Antibody variants against a RanBP2-type domain-containing protein

Our target is a RanBP2-type domain-containing protein from Glaciecola, possibly just one domain of it: MQRFFRHHDRFHVYQVKSILDDAGIPCFVKNELVQGAIGEIPPMDSEPEIWLQDSEWQSKAQKILDSFYQEQAAISADNKNDWACAHCGQMNEFQFAICWKCQEPRVKDTGQS

We start from this antibody Fv, with its heavy chain (HC) and light chain (LC) each numbered sequentially: VH: QITLKESGPTLVKPTQTLTLTCTFSGFSLSTDGLFISWIRQPPGKALEWLASIFWNDYKSYNPSLKSRLTVTKDTSKNQVVLTMTNMDPVDTATYYCARLYEPVFDYWGQGTLVTVSS VL: DIQMTQSPSSLSTSVGDRVTITCRASQDIDDAVAWYQQKPGKAPKLLIYDAKRLQSGVASRFSGSGSGTDFTFTISSLQPEDVATYFCQQFVTDPLTFGQGTKLEIK

This is the structural model for those sequences.
């Protein structure tokens, strides 16, 4: 077994766990809030961790995690670029989904009709 | 009450195969995050992890010994079985089975001394 | 493989004394250390996990500290029933590895 991933954001830990499960990587979560006759409630100052059942999975797990972060960074970079309205040409800040001047929605590069 | 107990031969000749059984009670090996490991201790030396078998039947082995080890379980009998091939006098040790939960060894068997001698 | 080096290998002291045992990892293992007690002819017993956390049902005179590579196990006031061998163990990665043990005796 091997400690693979620890993070203060519990939802992020479970997001990574789901990605690993979908890829068929044998792993489990430590310091999860679980009910069980054999388990204790984790200490309140502990962070949830993902553990690989065997260290031989480290390279594949890391590759999957790196690909996930690269995809998230690309999505965030797309969303954080200011954009010009396709209708009126007005520059808009990245957080707006609709042009503040003419109220037309942001058009994505996929070119939907 | 949680208990584990090792059973098997105490004397083995070189080149023979050792088979040890861990019989446990007070829990089921079907609980998520729970697994059984085999650990040995040669006289006067440190403990050495051998193998683990997980609740989902995944098996993990010490890489230095992997070619000689097989671990299996029978959940209906509350048993885990270790097989170690091609025994040598350097394998003389006390062999333990231990329960691992979130990944610390919280309960250990009493251990069984296995002597390998011609 | 991660080597765990314990010190001292044996220790003889008096009831009521403070006992300190150290363990050093050959590489950074963060807090992934457990400490066990083994009495002669008995199974090992978990005392401390995650370097400093006391296992349920373990007496409060036992404690652990450290992170990275240097770890300390302490008995604040030695009791007669504490005569045993004590082991550290890393569990950050396989193969799981143990210290060689410290034999504790009472004068």
């Amino acid at each position: 077994m091997q400690r693979f991933f620890r993070h203060h954001d519990r939802f992020h830990v479970y997001q990574v766990k789901s990605i690993l499960d979908d890829a068929g990587i044998p792993c489990f979560v430590k310091n999860e809030l679980v009910q069980g006759a054999i388990g204790e409630i984790p200490p309140m100052d502990s962070e949830p961790e993902i553990w690989l059942q065997d260290s031989e999975w480290q390279s594949k797990a890391q590759k999957i995690l790196d690909s996930f972060y690269q995809e998230q960074a690309a999505i965030s970079a797309d969303n954080k670029n200011d954009w010009a309205c396709a209708h009126c040409g007005q520059m808009n800040e990245f957080q707006f989904a609709i042009c503040w001047k003419c109220q037309e929605p942001r058009v994505k590069d996929t070119g939907q009709s | 009450q949680i208990t584990l107990k090792e059973s098997g031969p105490t004397l083995v000749k070189p080149t023979q195969t050792l088979t040890l059984t861990c019989t446990f009670s007070g829990f089921s090996l079907s609980t998520d995050g729970l697994f059984i490991s085999w650990i040995r201790q040669p006289p006067g030396k440190a403990l050495e992890w051998l193998a683990s078998i997980f609740w989902n039947d995944y098996k993990s082995y010490n890489p230095s010994l992997k070619s000689r080890l097989t671990v299996t379980k029978d959940t209906s009998k509350n048993q885990v079985v270790l097989t170690m091939t091609n025994m040598d006098p350097v394998d003389t040790a006390t062999y333990y089975c231990a329960r691992l939960y979130e990944p610390v060894f919280d309960y250990w068997g009493q251990g069984t001394l296995v002597t390998v001698s011609s | 493989d991660i080597q765990m080096t314990q010190s001292p290998s044996s220790l003889s002291t008096s009831v009521g004394d403070r006992v300190t045992i150290t363990c050093r990892a050959s590489q950074d293992i963060d807090d992934a250390v457990a400490w066990y007690q083994q009495k002669p002819g008995k199974a090992p017993k978990l005392l401390i996990y995650d370097a400093k956390r006391l296992q349920s049902g373990v007496a409060s005179r036992f404690s652990g500290s450290g992170s990275g590579t240097d770890f300390t196990f302490t008995i604040s006031s030695l009791q007669p029933e504490d005569v045993a061998t004590y082991f550290c163990q890393q569990f950050v990665t396989d193969p799981l590895t143990f210290g060689q043990g410290t034999k504790l005796e009472i004068k």

Every structure and binding outcome here is computed, and none is measured.

Let's begin with HC L34I + W55Y. In CDR-H1, HC Leu34 rests against the target's Ile38, and in CDR-H2, HC Trp55 lies against the target's Phe28 and Gln53. Predicted affinity decreases, so the start remains the incumbent, our best design so far. The variant cannot be placed reliably on the target, and we cannot say which mutation is responsible.

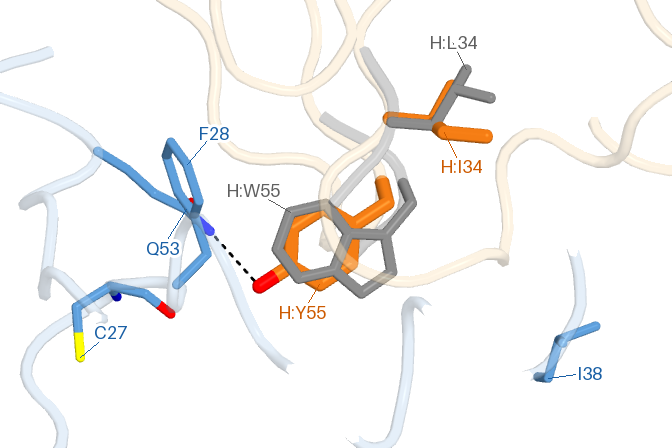
HC L34I + W55Y near target Phe28, Ile38 and Gln53, with old side chains gray, new ones orange and target residues blue. The close-ups each come from a single predicted structure, whose polar contacts are dashed; the discussion ignores those that don't recur across predictions.

Now take LC D31Y, in CDR-L1, where the aspartate forms salt bridges with target Arg3 and Arg6. Predicted affinity is about the same, and we keep the aspartate. The tyrosine leans on target Glu49 and hydrogen-bonds to it, which may make up for the lost charge pairing.

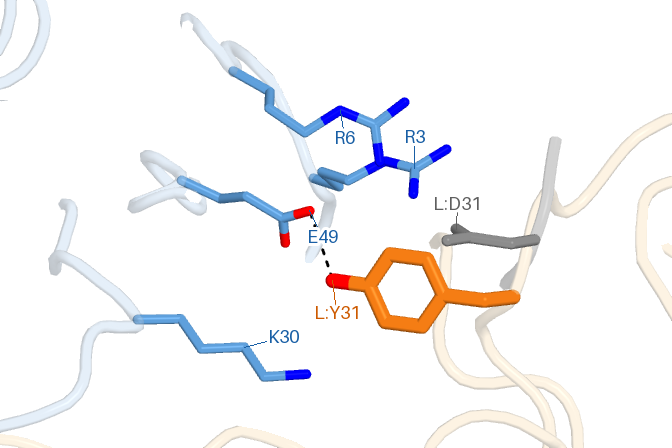
LC D31Y with target Arg3, Arg6, Lys30 and Glu49.

Consider HC Y58K + LC L96Y. The CDR-H2 tyrosine lies across target Pro26, Gln53 and Asp54 and hydrogen-bonds to Glu56 and Trp57, while the CDR-L3 leucine touches target Met1. Predicted affinity is far lower, and the incumbent stays. No dependable binding arrangement emerges. Losing a well-connected ring could be costly, as could crowding Met1, but the pair does not separate the two.

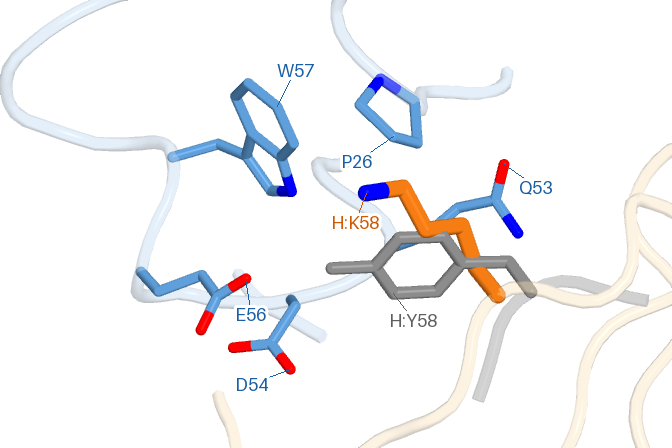
HC Y58K, laid onto the earlier design's pose, with target Pro26, Gln53, Asp54, Glu56 and Trp57.

Next comes HC E102Q + LC V92H. The CDR-H3 glutamate sits against target Lys30 and hydrogen-bonds to the backbone of Asn31. The CDR-L3 valine shares a backbone hydrogen bond with target Arg3. Predicted affinity increases, and this variant becomes the incumbent. The glutamine stays against Lys30, though without the Asn31 bond in this model, and the histidine only grazes the target. LC Asp31 also loses its bridge to target Arg6. These contacts don't explain the gain, and neither mutation can take the credit alone.

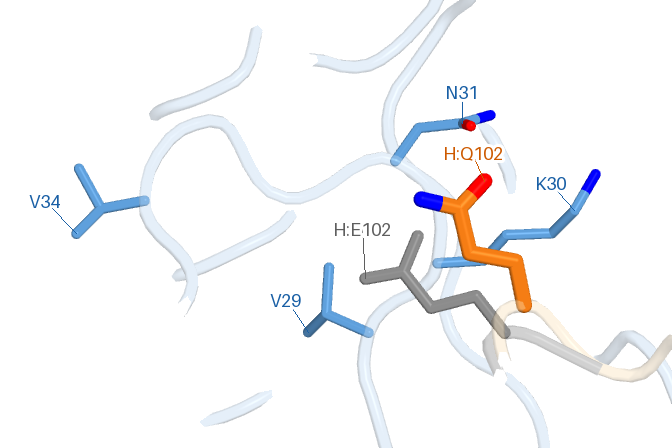
HC E102Q with target Val29, Lys30, Asn31 and Val34.

LC D94E lengthens a CDR-L3 aspartate that hydrogen-bonds to target Met1 and Ser55, close to the like charge of target Asp54. Predicted affinity hardly moves, so the incumbent stands. The glutamate keeps a bond to the Met1 backbone, loses Ser55 and is no longer close to Asp54. Less repulsion may offset the lost bonding.

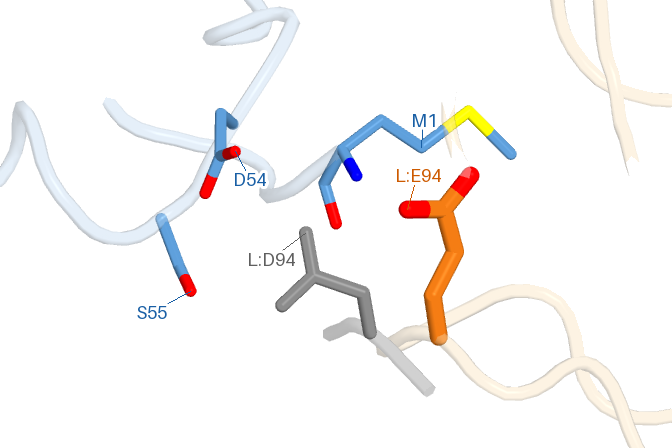
LC D94E with target Met1, Asp54 and Ser55.

What about HC N56Y + LC T93I? The CDR-H2 asparagine hydrogen-bonds to target Gln53, and the CDR-L3 threonine touches target Gln2. Here predicted affinity is lower, and we take neither mutation. The tyrosine finds no lasting partner, and the isoleucine merely brushes target Met1. HC Trp55 also comes away from target Phe28 and Gln53, suggesting a disturbed CDR-H2, though either mutation could contribute.

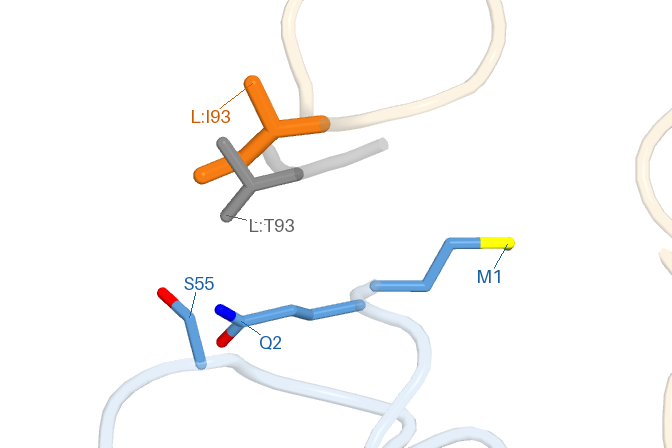
LC T93I with target Met1, Gln2 and Ser55.

LC F91Y adds a hydroxyl to a CDR-L3 ring that rests on target Trp51. The result is a similar predicted affinity, and phenylalanine stays. Tyrosine meets the same tryptophan, so the shared ring seems to be what matters.

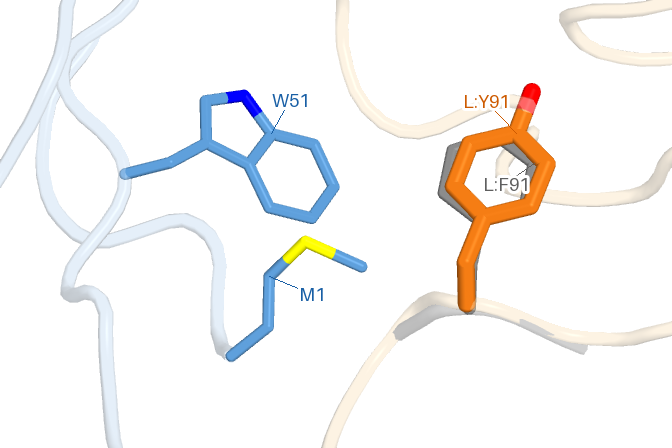
LC F91Y with target Met1 and Trp51.

Back in CDR-L1, LC D31I replaces the aspartate that now bridges only to target Arg3. Predicted affinity holds level, leaving the incumbent in place. Isoleucine makes no stable contact. Together with the tyrosine variant, this suggests that the salt bridge here contributes little.

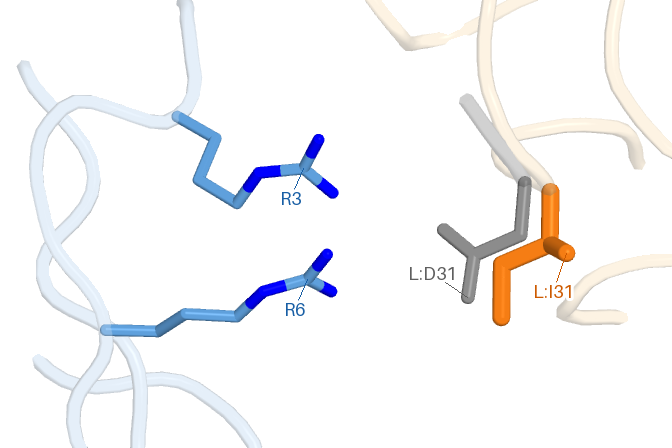
LC D31I with target Arg3 and Arg6.

Turn to HC P103Y. This CDR-H3 proline nestles among target Met1, Phe28, Lys30 and Trp51. Predicted affinity decreases sharply, and we keep the proline. Of those partners the tyrosine retains only Lys30, and HC Tyr101 loses target Ile38. The large ring probably cannot fit the space.

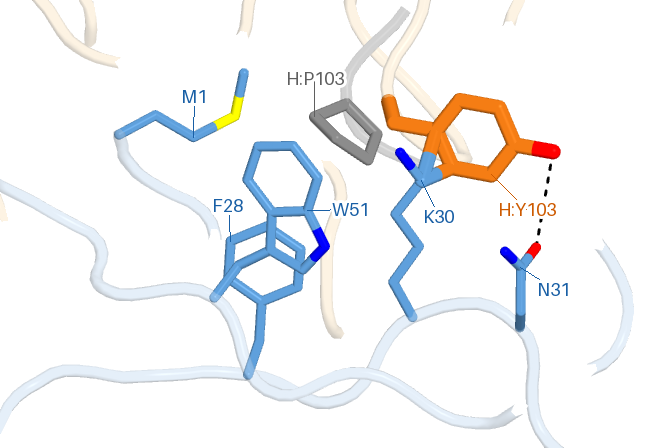
HC P103Y with target Met1, Phe28, Lys30 and Trp51.

HC P103V replaces the same proline, within the same cluster, with valine. This time predicted affinity is essentially unchanged, and the incumbent remains. Valine preserves all of the proline's contacts, so the site appears to need a compact nonpolar side chain more than proline's particular backbone constraint.

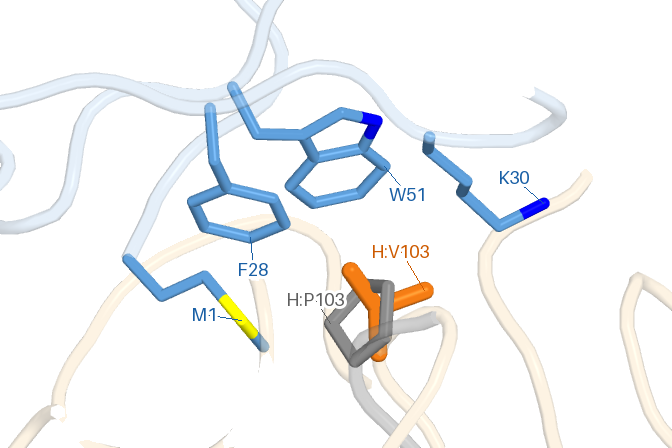
HC P103V with target Met1, Phe28, Lys30 and Trp51.

With LC D30M, we remove the CDR-L1 aspartate that pairs with both target Arg3 and Arg6. There is no real change in predicted affinity, and the mutation is set aside. Methionine lies against Arg3, and that packing may compensate for the salt bridges, which often yield little when they compete with water.

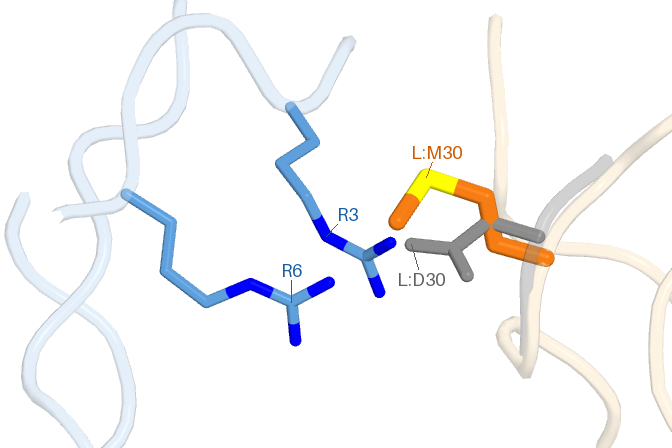
LC D30M with target Arg3 and Arg6.

HC N56D puts an acid in place of the CDR-H2 amide that bonds to target Gln53. Predicted affinity is higher, giving us a new incumbent. Aspartate keeps the bond with nearly the same shape, and its charged group may be a stronger acceptor for the glutamine's amide. Contacts also shift around target Ile38, but similar shifts appear in variants with no gain.

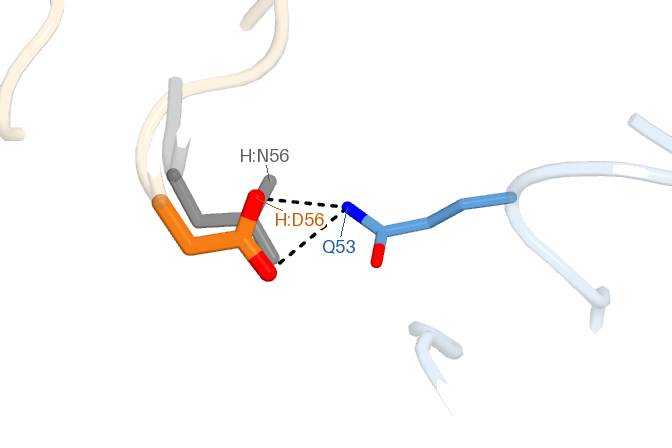
HC N56D with target Gln53.

Next door, HC W55V swaps out the tryptophan lying against target Phe28 and Gln53. We see a decrease in predicted affinity, so tryptophan stays. Valine has no persistent hold on the target. HC Asp32 and HC Phe35 pick up contacts with Phe28 and Gln53 respectively, but apparently cannot replace the broad indole ring.

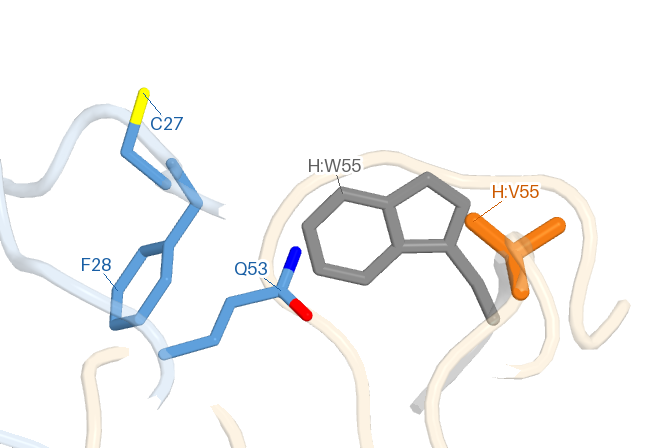
HC W55V with target Cys27, Phe28 and Gln53.

LC H92N revisits the CDR-L3 histidine, which skims target Met1, Gln2, Arg3 and Trp51. Predicted affinity stays about where it is, and we retain histidine. Asparagine touches the same residues just as lightly, suggesting that the histidine ring itself is not needed.

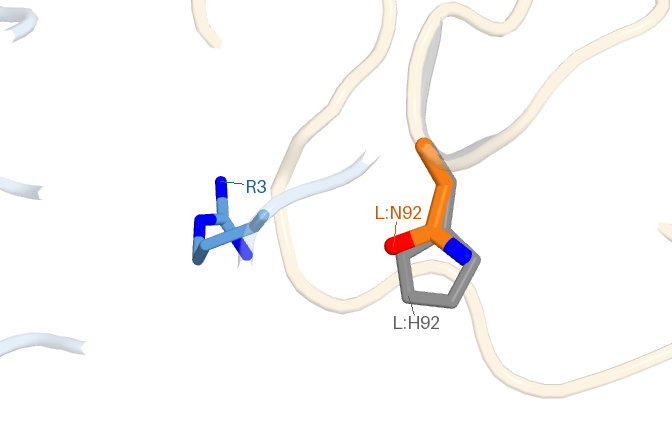
LC H92N with target Arg3.

Now consider LC Q55N + F91I. The CDR-L2 glutamine just reaches target Glu40, and the CDR-L3 phenylalanine rests on target Trp51. The pair has lower predicted affinity and is dropped. Asparagine still grazes Glu40, isoleucine contacts target Met1 and Trp51, and HC Tyr101 loses touch with Glu40. Since tyrosine is tolerated at LC position 91, the missing aromatic ring is a plausible cause, though that mutation is not tested alone.

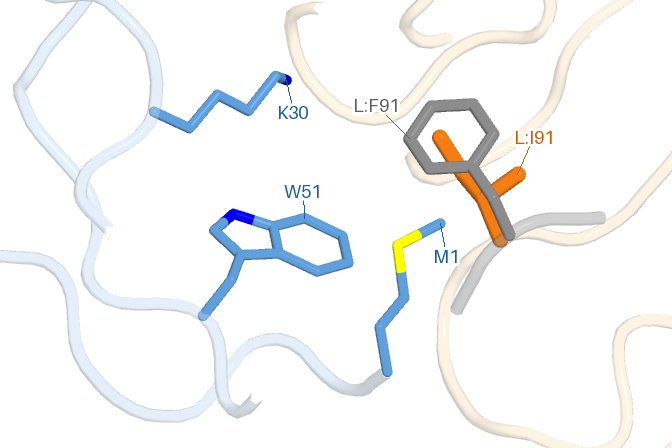
LC F91I with target Met1, Lys30 and Trp51.

HC L100G removes a CDR-H3 side chain that touches target Met1. Predicted affinity increases, and the variant becomes the incumbent. Glycine has no regular target contact, but neighboring HC Tyr101 now lies against target Gln35, and HC Tyr58 gains a hydrogen bond to target Asp54, while a few other contacts fade. Perhaps the extra room or backbone freedom lets the loop settle more comfortably.

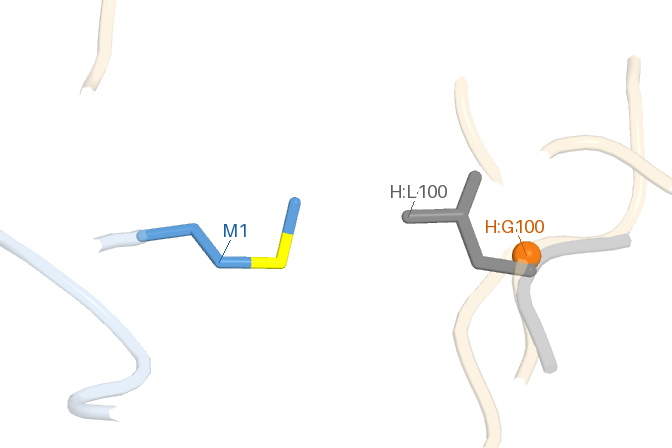
HC L100G with target Met1.

That makes the best design overall HC N56D + L100G + E102Q with LC V92H. Its predicted affinity is far higher than the start's, and its interface is modelled with confidence.

Here is its sequence: VH: QITLKESGPTLVKPTQTLTLTCTFSGFSLSTDGLFISWIRQPPGKALEWLASIFWDDYKSYNPSLKSRLTVTKDTSKNQVVLTMTNMDPVDTATYYCARGYQPVFDYWGQGTLVTVSS VL: DIQMTQSPSSLSTSVGDRVTITCRASQDIDDAVAWYQQKPGKAPKLLIYDAKRLQSGVASRFSGSGSGTDFTFTISSLQPEDVATYFCQQFHTDPLTFGQGTKLEIK

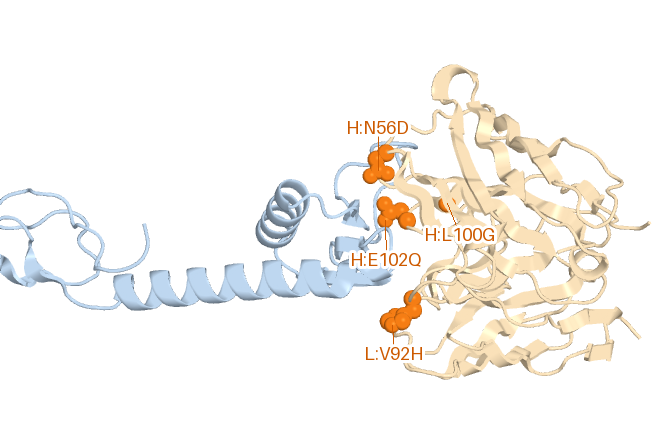
The whole final complex, target pale blue and binder pale orange, with side chains that differ from the start as orange spheres.

So what does this target want? The predictions favor a compact nonpolar residue, proline or valine, at HC position 103, among target Met1, Phe28, Lys30 and Trp51. Around target Gln53, they favor the broad ring of HC Trp55 and a small hydrogen-bond acceptor, with aspartate the best tried, at HC position 56. They also prefer glycine to leucine at HC position 100.

With less certainty, because the evidence rests on paired mutations, they favor HC Tyr58, an aromatic ring at LC position 91 against target Trp51, and HC Gln102 together with histidine or asparagine at LC position 92. Either acid serves at LC position 94, and LC Asp30 and LC Asp31 can each be replaced singly. What the predictions most clearly tell us to avoid is a bulky ring at HC position 103 and a small side chain at HC position 55.